# Swapping side chains in a minibinder against a lipoyl-binding domain

The target was a bacterial lipoyl-binding domain-containing protein.

Target sequence: MSSAGQILVVVPDLGDSVTEATLTHWLAAVGTIVESGEAIAEVEAEKVNIEIPVDTRVRIDRHLVAEGDRVIIGAAIAEVTPVD

Starting binder: SELKQRQLKALMAAMQKLLRRRRKVARSPDASAAALDAIDEEMVRTMLQYPEDVSEEIASILINLHPELFRRVDRRWRRRNGLRRNQ

Predicted starting complex, target first:
């Protein structure tokens, strides 16, 4: 079985002073298909709740962190496969 | 400050709600450029209702989360914010 085409969703830069956030909720379950621009997770950075979107239509293959986990900028949080 | 924190939280919530609405409209069979532009304009007007430092912080986050979509909104906001400051 090949994992060709699988990509990582990472925590993007959330502002100059932010080095980490907390993953507060998974919004997309493993095995679901998420449309481009839809959020798959919510993080809390400083005092703001931020939804992390995907930039293409994907299937969620795996969550790499649990709700309540601290995540740093650039950390992978999900494995996804682009779908047509 | 507590006021700035409340403003940041409120502005981000309002912007993310508008982004969700925009996505829904964009996927509708009845999608139109005018309807999408109206939402973009509402995002700009919303950002103008907050102090510049609050809106700048939210814009910097949103440009990273939505680089293609939000670039147009960010550009419009910066232009109008500059005119408001009497440049």
């Amino acid at each position: 079985m090949s994992s060709a085409g699988q990509i990582l969703v990472v925590v993007p830069d959330l502002g100059d002073s932010v080095t980490e956030a907390t993953l507060t909720h998974w919004l997309a379950a493993v095995g679901t298909i998420v449309e481009s621009g839809e959020a798959i997770a919510e993080v809390e950075a400083e005092k703001v709740n931020i939804e992390i979107p995907v930039d293409t239509r994907v299937r969620i293959d795996r969550h790499l962190v649990a709700e309540g986990d601290r995540v740093i900028i650039g950390a992978a949080i999900a494995e996804v496969t682009p779908v047509d | 400050s507590e006021l700035k924190q409340r403003q940041l939280k409120a502005l981000m919530a309002a912007m993310q709600k508008l982004l969700r609405r925009r996505r829904k409209v964009a996927r509708s069979p009845d999608a139109s450029a005018a309807a999408l532009d109206a939402i973009d304009e509402e995002m700009v007007r919303t950002m103008l209702q907050y102090p510049e430092d609050v809106s700048e912080e939210i814009a910097s986050i949103l440009i990273n989360l939505h680089p293609e979509l939000f670039r147009r909104v960010d550009r419009r906001w910066r232009r109008r914010n500059g005119l408001r400051r009497n440049q």

Every structure and every effect on binding described here was computed, not measured.

## The binder's first and third helices

Judged against the starting design, which was the first reference, glutamine in place of Arg23 plus phenylalanine in place of Ile61 diminished predicted binding. Gln23 still touched target Gly37 but lost arginine's hydrogen bond to that backbone and its contact with target Glu38. Phe61 kept isoleucine's contacts with target Leu14 and Ile50 and also reached Val48, while binder Glu57 ended up near the like-charged target Glu46. The polar costs may have outweighed the extra packing.

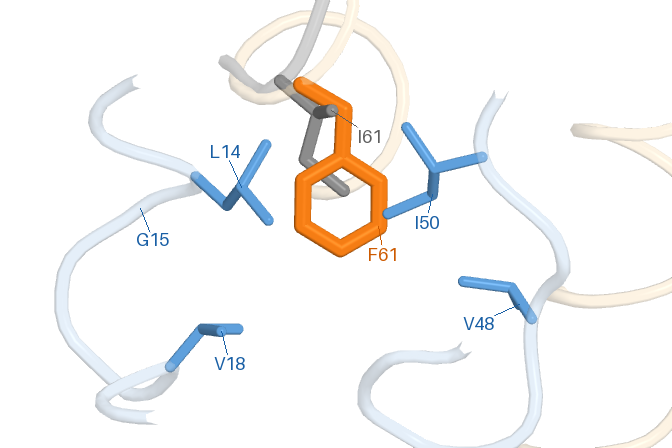
Phenylalanine (orange) in place of Ile61 (gray), with target residues including Leu14, Val48 and Ile50 in blue. The close-ups each come from a single predicted structure, whose polar contacts are dashed; some don't hold up in repeat predictions, and the text doesn't count them.

Given valine in place of Leu8 and asparagine in place of Leu65, the binder was expected to bind far worse. Leu8 had only grazed target Val48, whereas Leu65 had rested against target Pro12, Ile50 and Pro53. A polar amide plausibly suited that nonpolar patch poorly, but the mutant could not be placed reliably enough to tell.

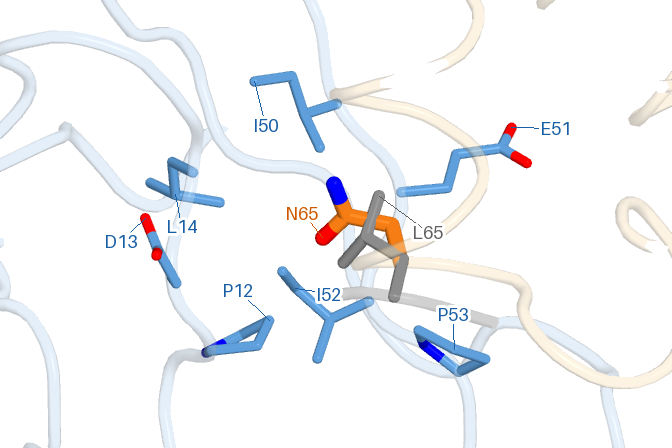
Asparagine in place of Leu65, with target Pro12, Ile50 and Pro53.

With histidine in place of Gln16 and tyrosine in place of Leu65, the binder's modelled hold was far weaker. Gln16, on helix 1, had hydrogen-bonded to the backbone of the target strand at Asn49 and Glu51. No trustworthy complex emerged, so a poorer reach for histidine and crowding by tyrosine remained guesses.

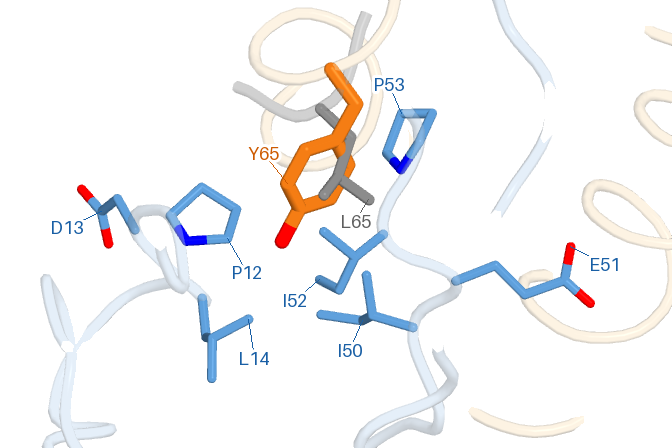
Tyrosine in place of Leu65, with target Pro12, Ile50 and Pro53.

Arginine in place of Glu57 was predicted to enhance affinity over the reference. The glutamate, on helix 3, had lacked a steady partner, while arginine hydrogen-bonded to the backbone of target Leu14. Binder Leu65 lost contact with target Ile50, but a long, positive hydrogen-bond donor probably suited this acidic target well enough to compensate. This mutant became the reference.

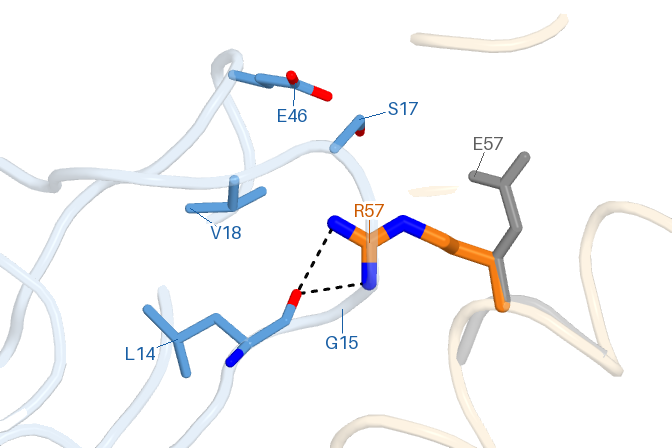
Arginine in place of Glu57, with target Leu14, Gly15 and Glu46.

As for leucine in place of Gln16 and serine in place of Asn64, predicted binding ended up far worse. Both original amides had bonded to target backbone, Gln16 at Asn49 and Glu51, and Asn64 at Asp13. Leucine's side chain cannot hydrogen-bond and serine may have been too short, though there was no dependable bound structure to check.

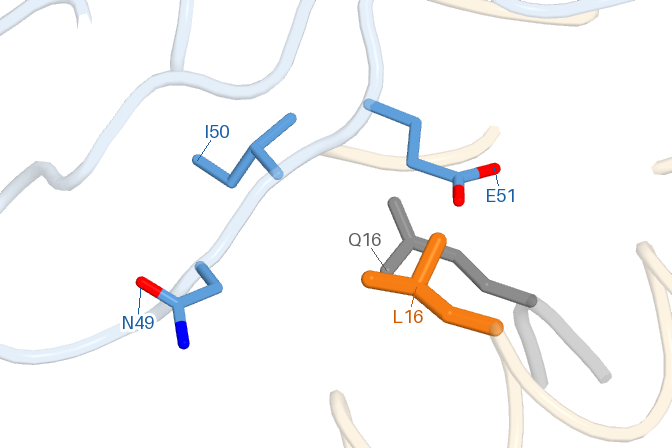
Leucine in place of Gln16, with target Asn49, Ile50 and Glu51.

## The rim at the end of helix 1

Alanine in place of Pro29 made essentially no difference to computed binding. Neither residue in this binder loop engaged the target. The bond from binder Arg57 to target Leu14 disappeared, suggesting that it was not the whole reason arginine had helped. The swap was not kept.

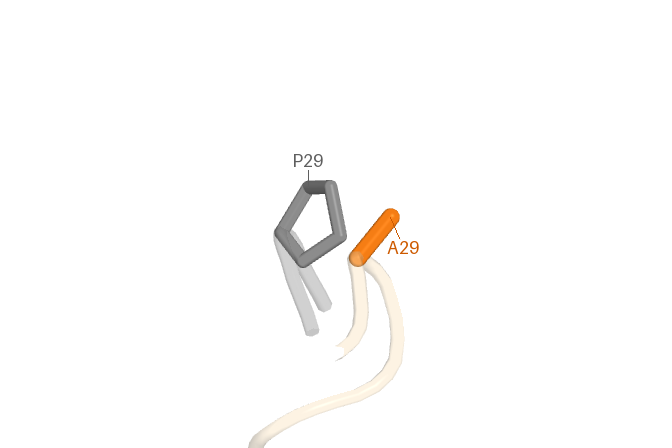
Alanine in place of Pro29, with no target residue near enough to draw.

Judged against the reference, leucine in place of Arg27 left predicted binding about the same. Arginine had touched target Glu35 and bonded to the Ser36 backbone, while leucine merely brushed Glu35. Those contacts seemed to be worth little, and the reference stood.

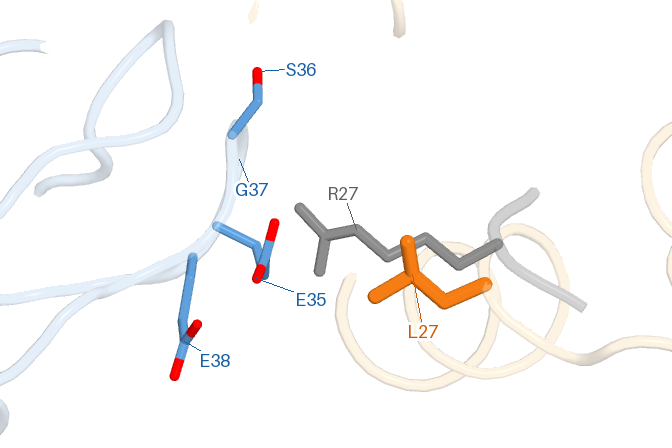
Leucine in place of Arg27, with target Glu35 through Glu38.

## Along the target's Val48 to Pro53 strand

Given glutamine in place of Arg23 and phenylalanine in place of Leu65, the binder was expected to bind far worse. Gln23 kept the contacts with target Gly37 and Glu38 and added a bond to the Ser36 backbone. Phe65 spread beyond target Pro12 and Pro53 to Leu14, Ile50 and Ile52, but binder His66 came off Pro53. The ring may have displaced its neighbour, although the contacts hardly explained so large a drop.

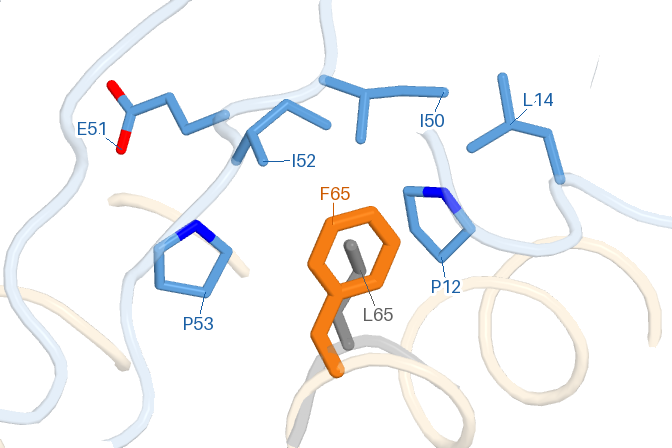
Phenylalanine in place of Leu65, with target Pro12, Leu14, Ile50, Ile52 and Pro53.

With glutamine in place of Met12, the modelled hold was far weaker. Both side chains lay against target Val48, and binder Leu65 even regained target Ile50. The likely cost was chemical: an amide pressed against valine gives up water without receiving a hydrogen bond in return.

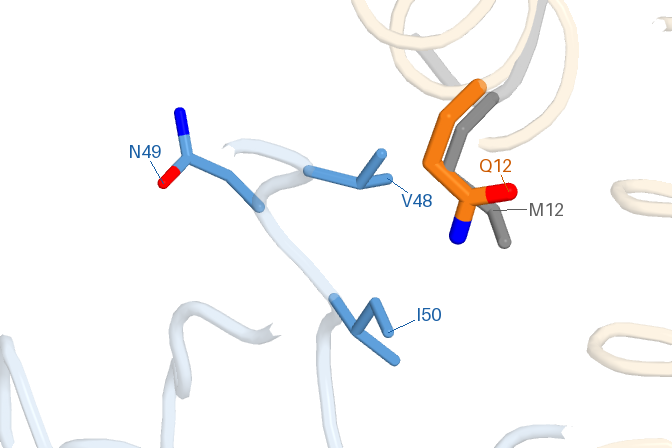
Glutamine in place of Met12, with target Val48, Asn49 and Ile50.

Glutamate in place of Gln16 with serine in place of Arg20 was predicted to reduce affinity sharply. Glu16 kept the backbone bond to target Glu51, lost the one to Asn49, and put a negative charge beside Glu51. Ser20 did nothing to replace arginine's salt bridge to that same glutamate. Together, the swaps apparently turned attraction into repulsion.

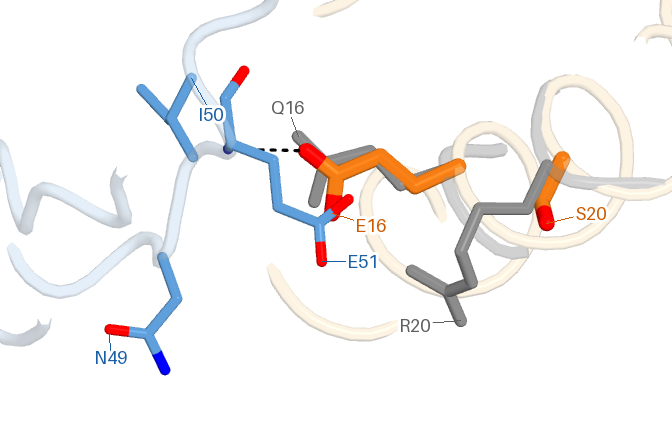
Glutamate in place of Gln16 and serine in place of Arg20, with target Asn49 through Glu51.

## The binder's periphery and the end of helix 3

As for glutamate in place of Arg45 and tyrosine in place of Asp74, predicted binding ended up better. These positions, on helices 2 and 4, had no lasting target contact before or after, so the contacts offered no explanation and neither swap could take the credit alone. Both entered the reference.

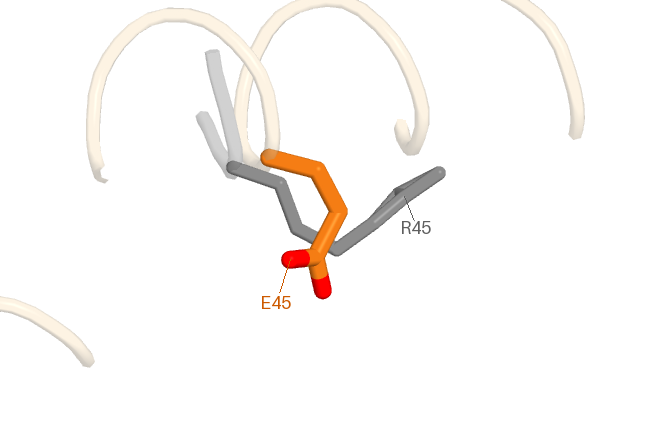
Glutamate in place of Arg45, with no target residue near enough to draw.

Valine in place of Ile61 and glutamine in place of Leu65 made computed binding far worse. Ile61 had covered target Leu14 and Ile50, and Leu65 target Pro12 and Pro53. The mutant's position on the target was uncertain, but shortening one side chain and making the other polar may have removed too much hydrophobic surface.

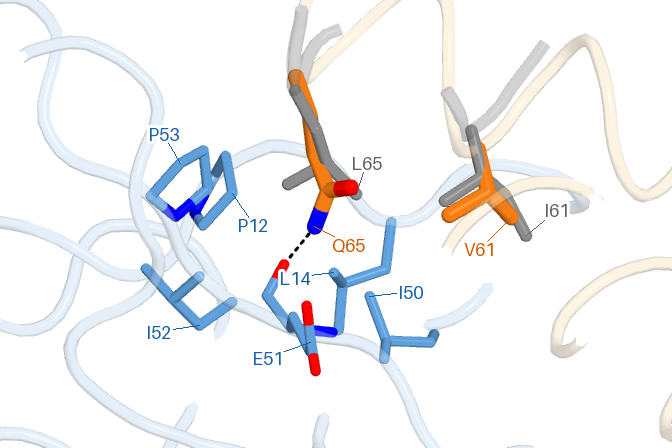
Glutamine in place of Leu65 and valine in place of Ile61, with target Pro12, Leu14, Ile50 and Pro53.

Judged against the reference, threonine in place of Ser32 brought no real change in predicted binding. This loop position had no steady target partner either way, so the added methyl group presumably had nothing to meet. Serine stayed.

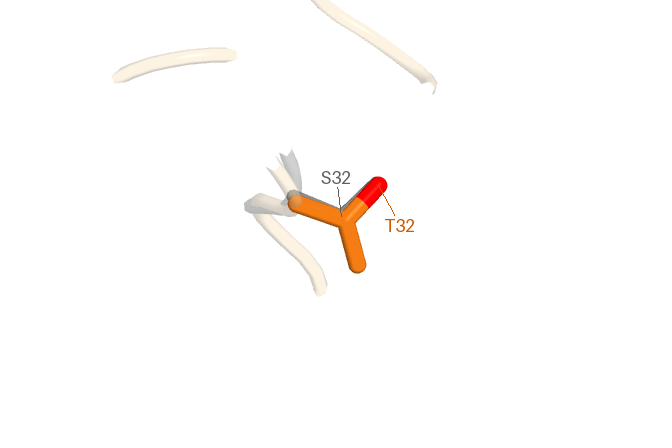
Threonine in place of Ser32, with no target residue near enough to draw.

Given methionine in place of Leu65 and phenylalanine in place of His66, the binder was expected to bind worse. Met65 kept target Pro12 but traded Pro53 for Leu14 and Ile50, while Phe66 sat on Pro53 as histidine had. Binder Arg57 and Asn64 lost their backbone bonds to target Leu14 and Asp13, and binder Arg23 left target Glu38. The new packing may have nudged these polar contacts out of alignment.

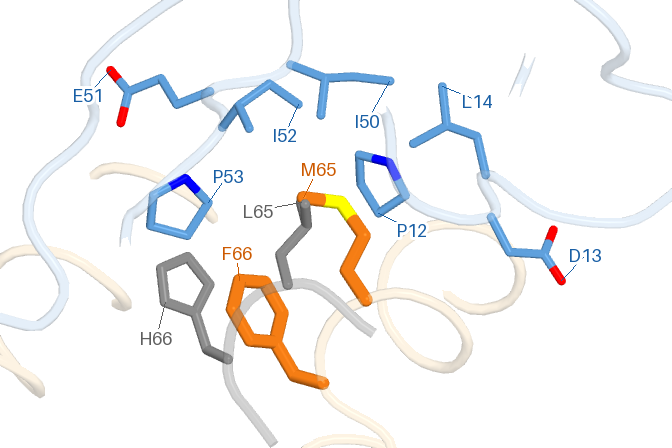
Methionine in place of Leu65 and phenylalanine in place of His66, with target Pro12, Leu14, Ile50 and Pro53.

With lysine in place of Arg27 and alanine in place of His66, the modelled hold was weaker. Lysine preserved the salt bridge that Arg27 made to target Glu38 in this reference, and also touched Glu35. Alanine lost histidine's contact with target Pro53, and binder Arg57 lost its bond to target Leu14. Since position 27 had tolerated leucine, trimming His66 was the likelier cause.

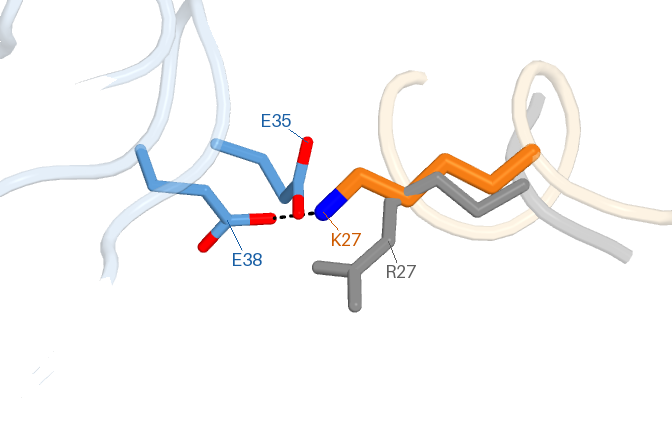
Lysine in place of Arg27, with target Glu35 and Glu38.

## Around the target's Leu14 and Val48

Alanine in place of Leu19 with threonine in place of Ile61 was predicted to enhance affinity. Position 19 made no steady target contact in either form. Thr61 retained the packing against target Leu14 and Ile50 and added a hydrogen bond to the Leu14 backbone, while binder Arg23 gained a salt bridge to target Glu38. Threonine's methyl and hydroxyl plausibly suited a nonpolar patch edged by exposed backbone, though neither swap was tested alone. Both joined the reference.

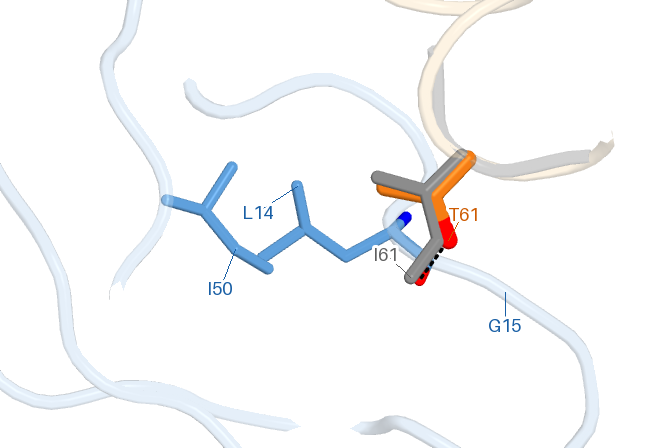
Threonine in place of Ile61, with target Leu14, Gly15 and Ile50.

As for valine in place of Met12, predicted binding ended up worse, and methionine stayed. Valine still touched target Val48, so being nonpolar and in contact seemed insufficient. Methionine's longer, flexible chain probably fitted more snugly.

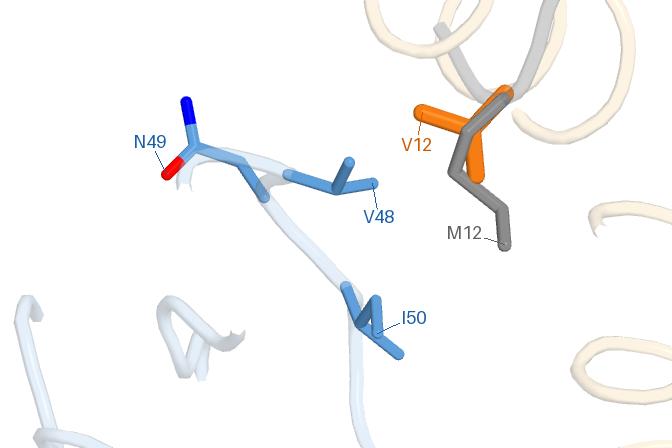
Valine in place of Met12, with target Val48, Asn49 and Ile50.

## The interface as a whole

The best design carried Ala19, Glu45, Arg57, Thr61 and Tyr74. It was predicted to bind far better than the start, with a confidently modelled interface in which Arg57 also formed a salt bridge to target Glu46.

Final binder: SELKQRQLKALMAAMQKLARRRRKVARSPDASAAALDAIDEEMVETMLQYPEDVSERIASTLINLHPELFRRVYRRWRRRNGLRRNQ

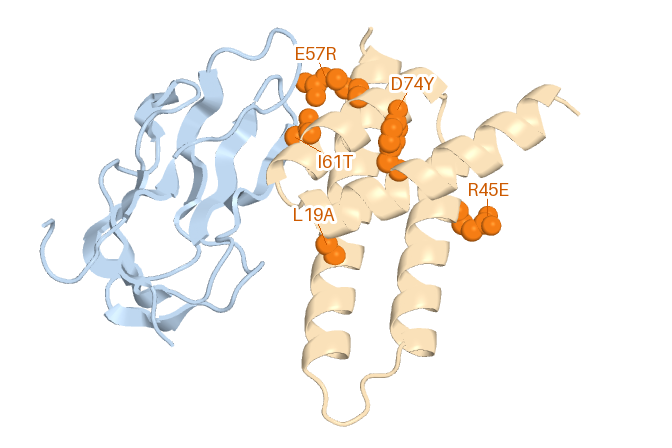
The final complex, with the target pale blue, the binder pale orange and the changed side chains as orange spheres.

The predictions favored a hydrophobic centre of the right shape: binder Met12 against target Val48, Leu65 against target Ile50 and Pro53, and His66 against that same proline. Polar or shorter replacements for Met12 fared worse. So did every mutant that replaced Leu65, although each carried a second swap.

Around that centre, they favored hydrogen bonds to target backbone, from binder Gln16 to the strand at Asn49 and Glu51, and from binder Arg57, Thr61 and Asn64 to the loop at Asp13 and Leu14. They also favored positive side chains facing the target's acids, with binder Arg20, Arg23 and Arg57 meeting Glu51, Glu38 and Glu46 respectively, while position 27 was more forgiving. What they argued against was negative charge near target Glu51 or Glu46, giving up the Gln16 amide, and adding aromatic bulk at binder positions 61 or 65 simply to touch more of the target.